The target is a protein from Desulfovibrionaceae that contains an NADH:ubiquinone oxidoreductase 30 kDa subunit domain. Its binding site combines a largely hydrophobic helical patch with neighbouring strands and loops, and the binder is a nanobody of 117 residues.

Target sequence: MIENQIDVTLESLVGEVSKMKSDGQRMVTFSCTTIGDGQADIIYHFDKNEVLTNLRLTVDMDKPVPSISGVYFAALLIENEIQDQFDIKFDGLVLDFGRKLYLDDEVTIIPMCNNTKAMKPKK

Starting nanobody: QLQLVESGGGLVQAGGSLRLSCTASGSTVLMGWFRQGPGKEREFVASIITSNGRTYYVDSVKGRFTISRDNAKNTLYLQMNSLKSEDTAVYYCAAIYLEGGILSDHWGKGTRVTVSS

Predicted complex (target, then binder):
Amino acid sequence: MIENQIDVTLESLVGEVSKMKSDGQRMVTFSCTTIGDGQADIIYHFDKNEVLTNLRLTVDMDKPVPSISGVYFAALLIENEIQDQFDIKFDGLVLDFGRKLYLDDEVTIIPMCNNTKAMKPKK
Amino acid sequence: QLQLVESGGGLVQAGGSLRLSCTASGSTVLMGWFRQGPGKEREFVASIITSNGRTYYVDSVKGRFTISRDNAKNTLYLQMNSLKSEDTAVYYCAAIYLEGGILSDHWGKGTRVTVSS
């Protein structure tokens, strides 16, 4: 399995994701990990032909992140979960459930979260 | 791998109605409809959560379009009433799957809806 990583910014994220879509990349998932000092890493995971490509975004948690759900529909579920668990806002989210996403309790959308501070209880 | 098959598109006069359907294989988490008008970006129309039936609509279709799902047939429907020329688009069925902790979205080939004035 070949793995590539590309660092992106808030300004370049949607453009790079659009390139992934145009290239025929499959969105796998993305993860959110707090890294201290009010910052988080959001890593967007894509694959094509057994090649992984990761877009890494380091962001201040109080700044809105452009949503990619207009490019990859499945992203809306993960973005809503990140909003609920990390209090990070996504601008342009196709569907914002407003903390009312009612998936079955046994469904886990963010499988690679390793930070217990990031696992806030849902209300 | 997974395939979604839309049907029900066609030519209809403004004010008329159409019902789109989409049959999916496998267990979905969420299903929905998108559309792409001539020279426009693809836009969200409506969605439904498989487990609880909760629905969501873009504002421009609220009160005119109804999304529903038949669990036994694994079939998604979009009832489109009071159609306007602005609704002319290719309509795509989309589904979100969760397999082994991996989210994926799958799309149909689309069905054309043309609303004549």

All structures and binding effects here are computed rather than measured, and may be mistaken. Residues are numbered sequentially along each chain, without an antibody numbering scheme.

At the start, the binder's Leu30, Phe34, Ala94, Ile96, Asp105 and Trp107 gather around target Phe73, while its Phe44 and Tyr56 meet the loop around target Leu95. Each variant is made from the parent sequence, meaning the best design so far.

The D105V variant is predicted to associate with the target less readily than the parent sequence. Binder Asp105 rests against target Phe73 and Ala74 and hydrogen-bonds to their backbone. Valine's side chain cannot form such bonds, and the variant has no reliable placement on the target. A polar residue may be preferred here, and aspartate stays.

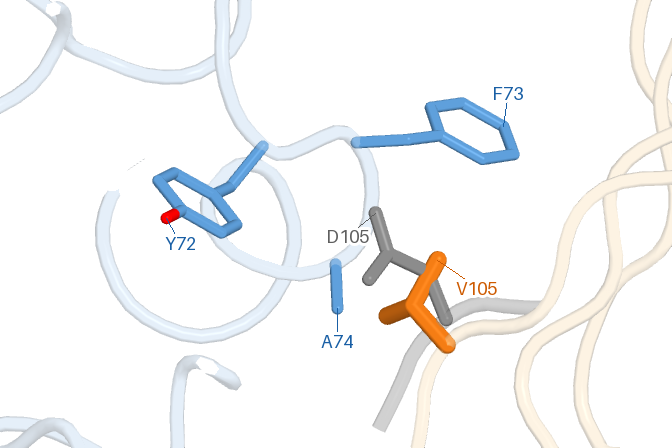
D105V, laid onto the earlier design's pose, with the old side chain in gray, the new in orange, and target Tyr72, Phe73 and Ala74 in blue. Only one of the repeated predictions is pictured each time, with dashes for its possible hydrogen bonds; the discussion ignores those that don't recur across predictions.

Once L103W is in the sequence, affinity is expected to be much higher. The binder's leucine touches target Leu77 and Ile78. Tryptophan keeps these contacts, reaches target Met27 and Ala74, and forms a main-chain hydrogen bond with the backbone of Met27. The broad indole ring probably bridges helix and strand, outweighing the loss of binder Ala94's contact with Phe73 and binder Asp105's bond to Ala74. This variant becomes the parent sequence.

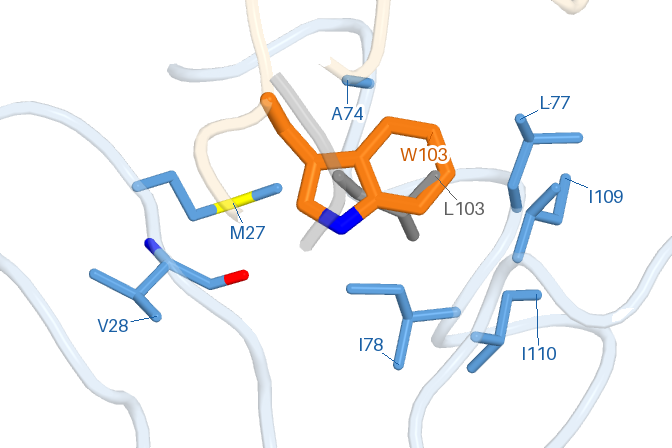
L103W among target Met27, Val28, Ala74, Leu77, Ile78, Ile109 and Ile110.

Y97F is tried next, and modelled binding holds steady. Neither ring at binder position 97 has a lasting contact with the target, so the hydroxyl seems dispensable. Elsewhere, binder Val29 meets target Leu77 and binder Arg54 bonds to the backbone of target Lys100, without a net benefit. The replacement is not kept.

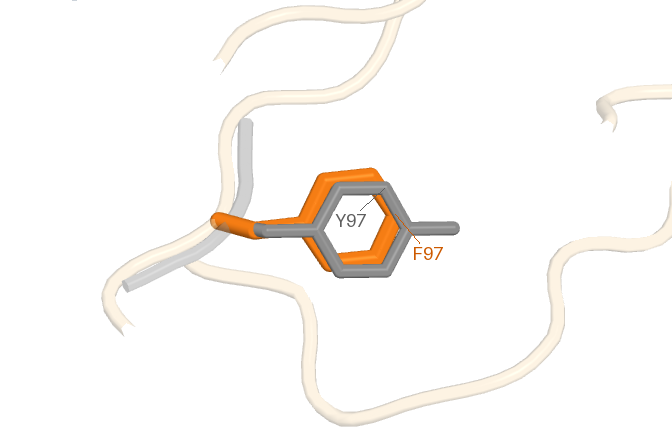
Y97F, with no target residue near enough to draw.

If the binder is edited by I102V, it is predicted to bind less strongly. Binder Ile102 lies against target Arg26, and the smaller valine touches both Arg26 and target Val28. Binder Leu30 and Ala94 also gain contact with target Phe73, and Trp103 adds a backbone bond to target Val28. These gains do not explain the decline, and isoleucine remains.

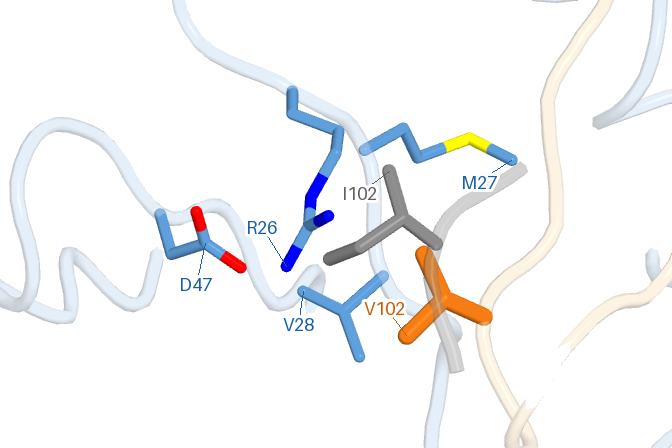
I102V beside target Arg26, Met27, Val28 and Asp47.

With Y56N+I102L, the computed association deteriorates sharply. Binder Tyr56 covers target Leu95 and Phe97, whereas asparagine reaches only Leu95. Leucine at binder position 102 gives up target Arg26 and just grazes target Val28. The binder shifts, gaining contacts through its Leu30 and Phe44, but its Trp103 loses hold of target Met27 and Ala74. That loss may be the cost, though neither replacement can be blamed alone, and both are dropped.

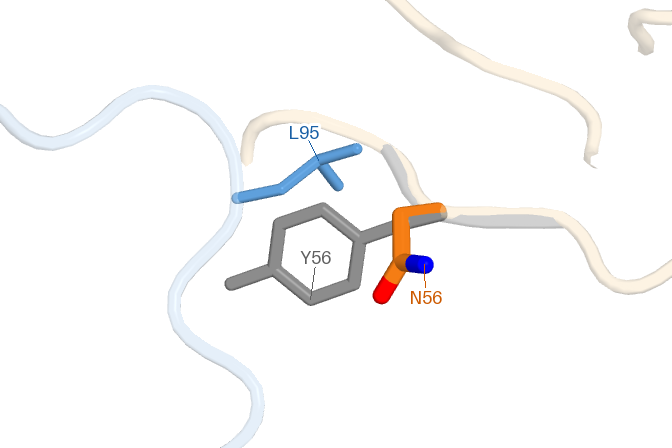
Y56N near target Leu95, with the old binder laid onto the new pose.

The T28V variant is predicted to associate far less readily than the parent sequence. Binder Thr28 has no persistent target contact, yet exchanging its hydroxyl for a methyl group leaves the binder without a dependable pose. The contacts offer no explanation, and the parent sequence stands.

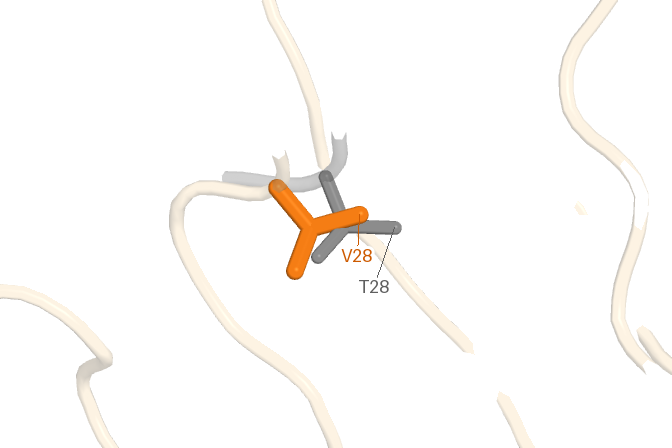
T28V, with no target residue within drawing distance.

Once T28V+L30F is in the sequence, predicted affinity is higher. Binder position 28 still makes no steady contact. At position 30, leucine only brushes target Leu77 and Phe97, while phenylalanine settles against target Phe73, Leu77 and Leu95. Since T28V alone fares badly in the same parent, the gain points to L30F, whose larger ring plausibly fills hydrophobic space between helix and loop. Both replacements are carried forward.

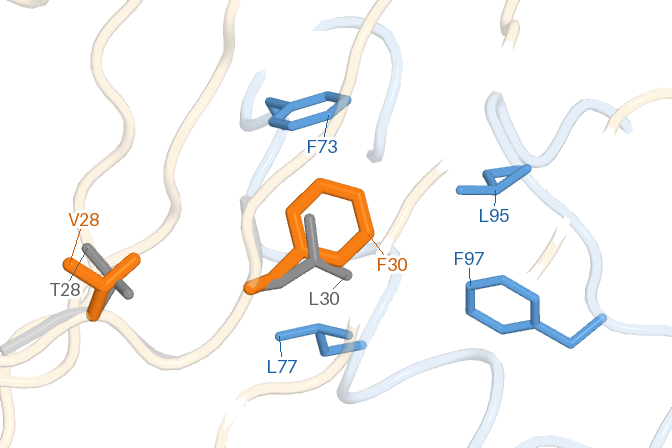
L30F and T28V, with target Phe73, Leu77, Leu95 and Phe97.

V29T+I96T is tried, and modelled binding drops steeply. Binder Ile96 spans target Phe73, Ala74, Leu76 and Leu77, but threonine loses the leucines, and binder position 29 loses its faint touch on Leu77. The pose moves and new contacts form, while binder Phe30 leaves target Leu95 and Trp103 loses target Ile78 and a bond to the backbone of target Val28. Added polarity probably suits this oily patch poorly, although the two replacements are not separated. Neither is kept.

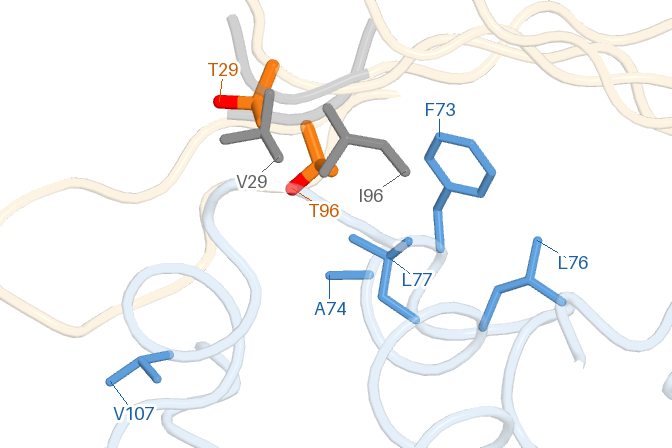
I96T and V29T, with target Phe73, Ala74, Leu76, Leu77 and Val107.

If the binder is edited by V29I+Y56D, it is expected to bind about as strongly. Isoleucine at binder position 29 skims target Leu77 just as valine does, and aspartate at 56 preserves the tyrosine's contact with target Phe97. An aromatic ring at 56 thus seems unnecessary, at least in this pairing. The parent sequence is unchanged.

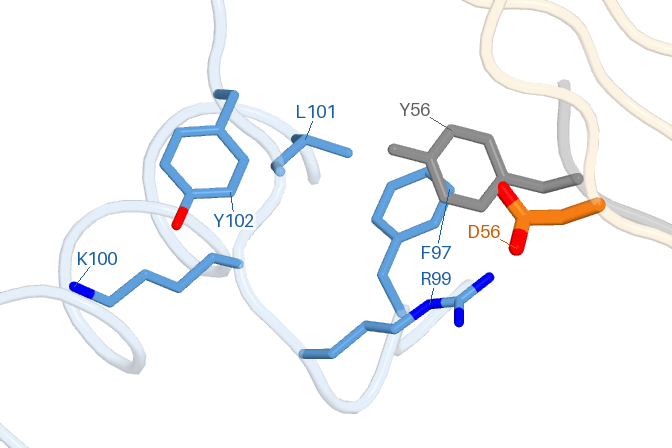
Y56D beside target Phe97, Arg99, Lys100, Leu101 and Tyr102.

With Y97F, now in a parent containing Phe30, the computed association seems to hold. Binder position 97 again has no stable contact with the target. Binder Tyr56 gains a hydrogen bond to the backbone of target Lys100, but this brings no evident advantage, and Tyr97 is retained.

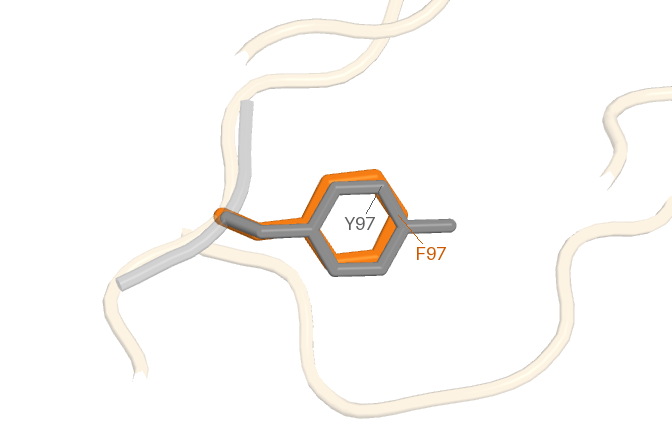
Y97F in the Phe30 background, with no target residue close enough to show.

The W103F variant is predicted to associate about as readily as the parent sequence. Phenylalanine preserves the main-chain bond with target Met27 and the contacts with Met27, Ala74 and Ile78. It gives up target Leu77 and the bond to target Val28's backbone, and picks up target Met112. This suggests that a broad aromatic face matters more than anything peculiar to indole. Trp103 stays.

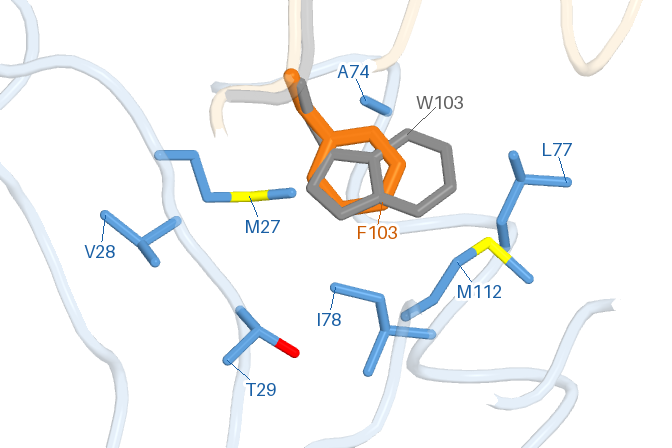
W103F among target Met27, Val28, Thr29, Ala74, Leu77, Ile78 and Met112.

Once S51T+S104T is in the sequence, predicted affinity is essentially unchanged. Each replacement adds a methyl group at the margin of the interface: binder position 51 stays without a steady partner, and 104 remains in glancing contact with target Ala74. Binder Trp103 gains target Thr29 while losing Ala74 and its bond to target Val28. The pair is not adopted.

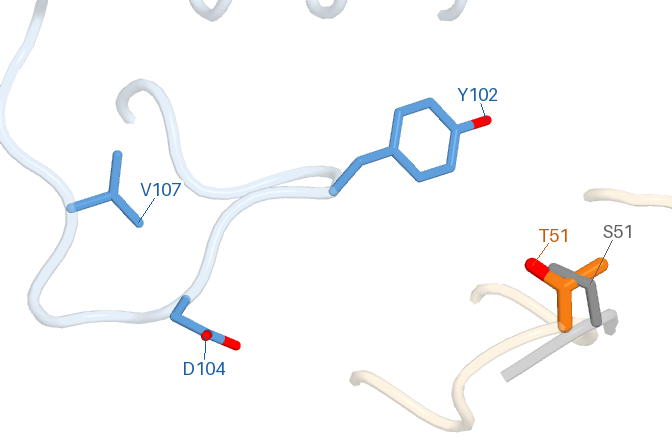
S51T, with target Tyr102, Asp104 and Val107.

S47I+I102L is tried, and modelled binding falls a long way. Binder Ser47 scarcely reaches target Leu95 and Phe97, whereas isoleucine presses on both. Binder Leu102 keeps target Arg26 and adds target Val28, and Arg26 gains a salt bridge with binder Glu99 and a hydrogen bond with binder Ser104. Only Trp103's bond to target Val28 is lost, so the contacts account poorly for so large a decline. The pair is discarded.

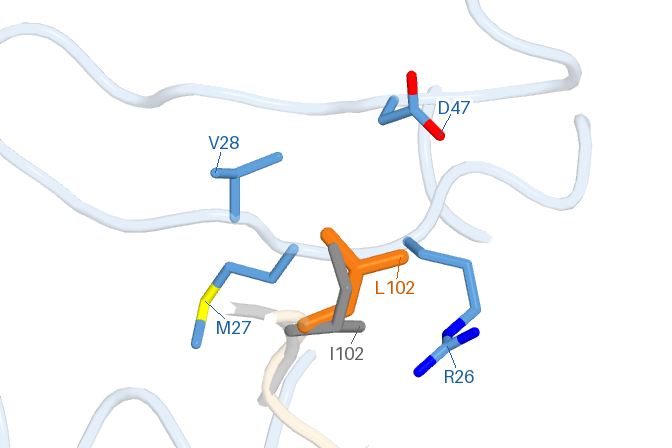
I102L from the paired variant, with target Arg26, Met27, Val28 and Asp47.

If the binder is edited by D105L, it is predicted to bind much less strongly. In this parent, binder Asp105 leans on target Phe73 without its original backbone hydrogen bonds. Even so, leucine, like valine earlier, leaves the pose uncertain. The shared problem may be a hydrophobic side chain where a small, charged one is preferred. Aspartate is retained.

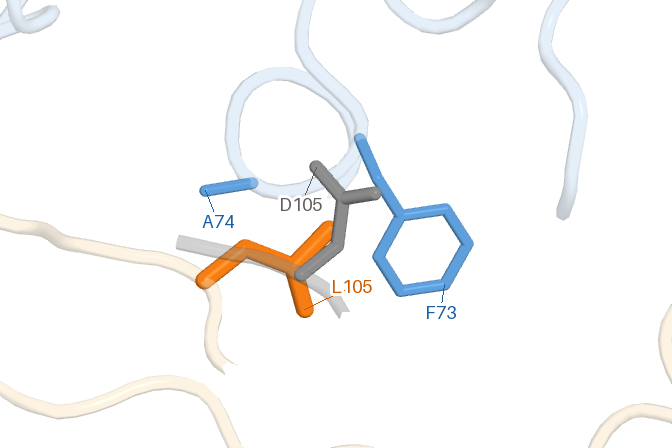
D105L beside target Phe73 and Ala74.

With I102L alone, the computed association seems to hold. Leucine again touches target Arg26 and Val28, and binder Glu99 and Ser104 again engage Arg26. Binder Tyr56 bonds to the backbone of target Lys100, while Trp103 loses target Leu77. Because I102L is tolerated alone, the earlier penalty of S47I+I102L points to S47I, perhaps through crowding by its branched side chain. The parent sequence keeps Ile102.

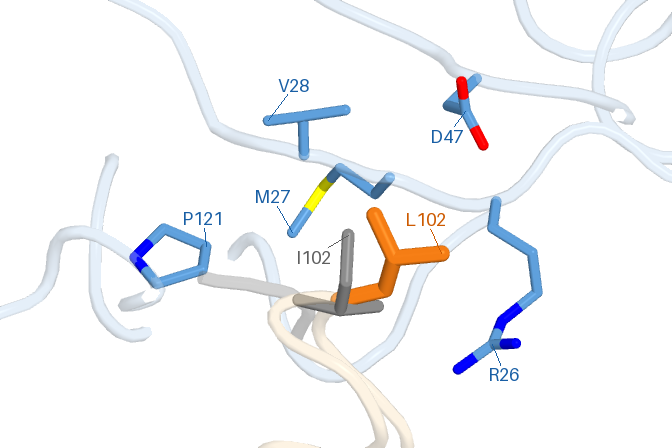
I102L with target Arg26, Met27, Val28, Asp47 and Pro121.

The N52R+I96F variant is predicted to associate far less readily than the parent sequence. Binder Asn52 has no steady contact here, and arginine only grazes target Tyr102. Phenylalanine at 96 meets the same helical residues as isoleucine. However, binder Phe30 loses target Phe73 and Trp103 loses its bond to target Val28, although binder Val29 gains target Val107. The new ring may crowd its neighbours, but the arginine could also contribute. Neither is kept.

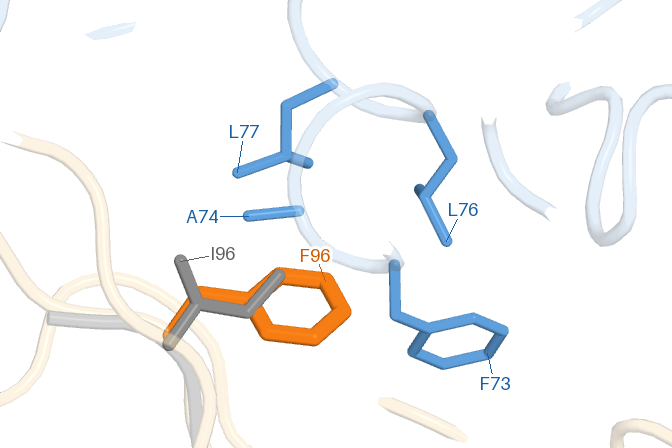
I96F against target Phe73, Ala74, Leu76 and Leu77.

Once F30V+L98Y is in the sequence, affinity is expected to be much lower. Valine at binder position 30 holds target Phe73 but loses Leu77 and Leu95, while tyrosine at 98 reaches target Ile110 where leucine had no steady partner. The binder shifts: its Phe44 meets target Val94, its Asp105 meets target Lys21 and Tyr72, and its Trp103 parts from target Met27 and loses its bond to Val28. This fits a need for bulk at 30, without isolating it from L98Y. The parent sequence stands.

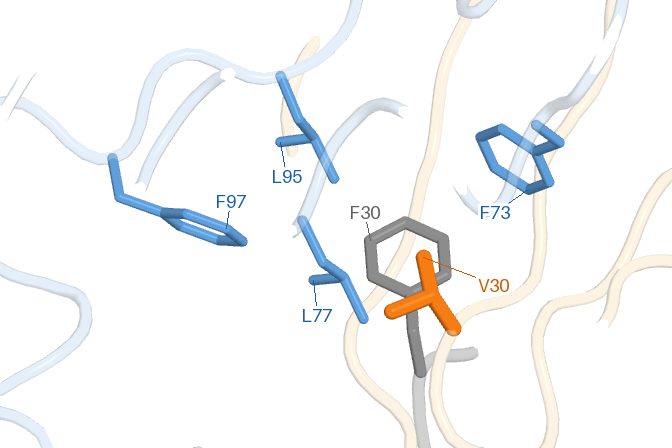
F30V with target Phe73, Leu77, Leu95 and Phe97.

S104L is tried, and modelled binding rises. Serine and leucine alike only brush target Ala74. Binder Tyr56 gains a hydrogen bond to the backbone of target Lys100, but that bond also appears in variants with no predicted gain, so the contacts leave the improvement unexplained. The replacement is kept.

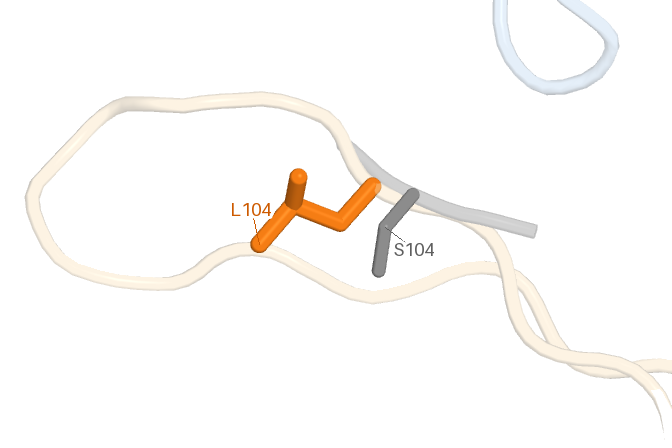
S104L, with no target residue near enough to appear.

The best design overall carries T28V+L30F+L103W+S104L. It is predicted to bind far better than the starting nanobody, and its interface is modelled with confidence.

Final sequence: QLQLVESGGGLVQAGGSLRLSCTASGSVVFMGWFRQGPGKEREFVASIITSNGRTYYVDSVKGRFTISRDNAKNTLYLQMNSLKSEDTAVYYCAAIYLEGGIWLDHWGKGTRVTVSS

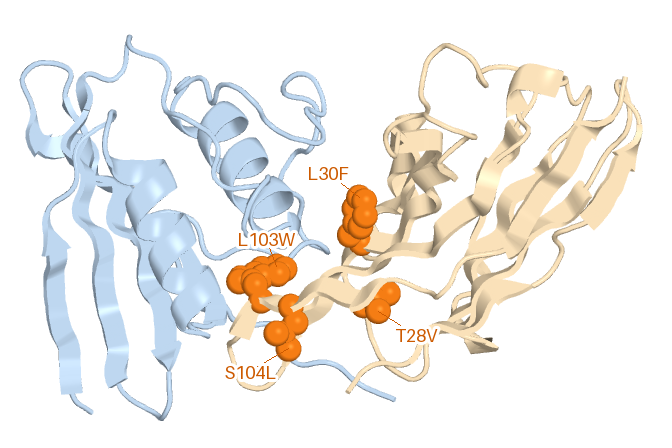
The whole final complex, with the target in pale blue, the binder in pale orange and the side chains that differ from the start as orange spheres.

Against this target, the predictions favor a binder that covers the hydrophobic helix from Phe73 to Ile78 and reaches the strand and loop beside it. At binder position 103 they favor an aromatic residue, tryptophan or phenylalanine, that links the helix to target Met27 while pairing with its backbone. At 30 they favor phenylalanine, tested only alongside binder Val28, which in the final design joins target Phe73 and Leu77 to Leu95 and Phe97. Binder Ile96 lies along the helix, and Phe34, Asp105 and Trp107 surround target Phe73. At the edges, binder Phe44, Ile49, Arg54 and Tyr56 meet the target loop from Leu95 to Tyr102. Binder position 102 does better with isoleucine or leucine than with valine beside target Arg26, and leucine is favored at 104 for reasons that remain unclear.

The predictions disfavor valine or leucine at binder position 105, isoleucine at 47, and T28V without Phe30. With less certainty, since the evidence comes from paired replacements, they also argue against shrinking position 30, making 96 polar or aromatic, and combining Y56N with I102L. Extra contacts alone are a poor guide, and every variant that shifts the pose and loosens Trp103 is predicted to bind far less well, whatever it gains elsewhere.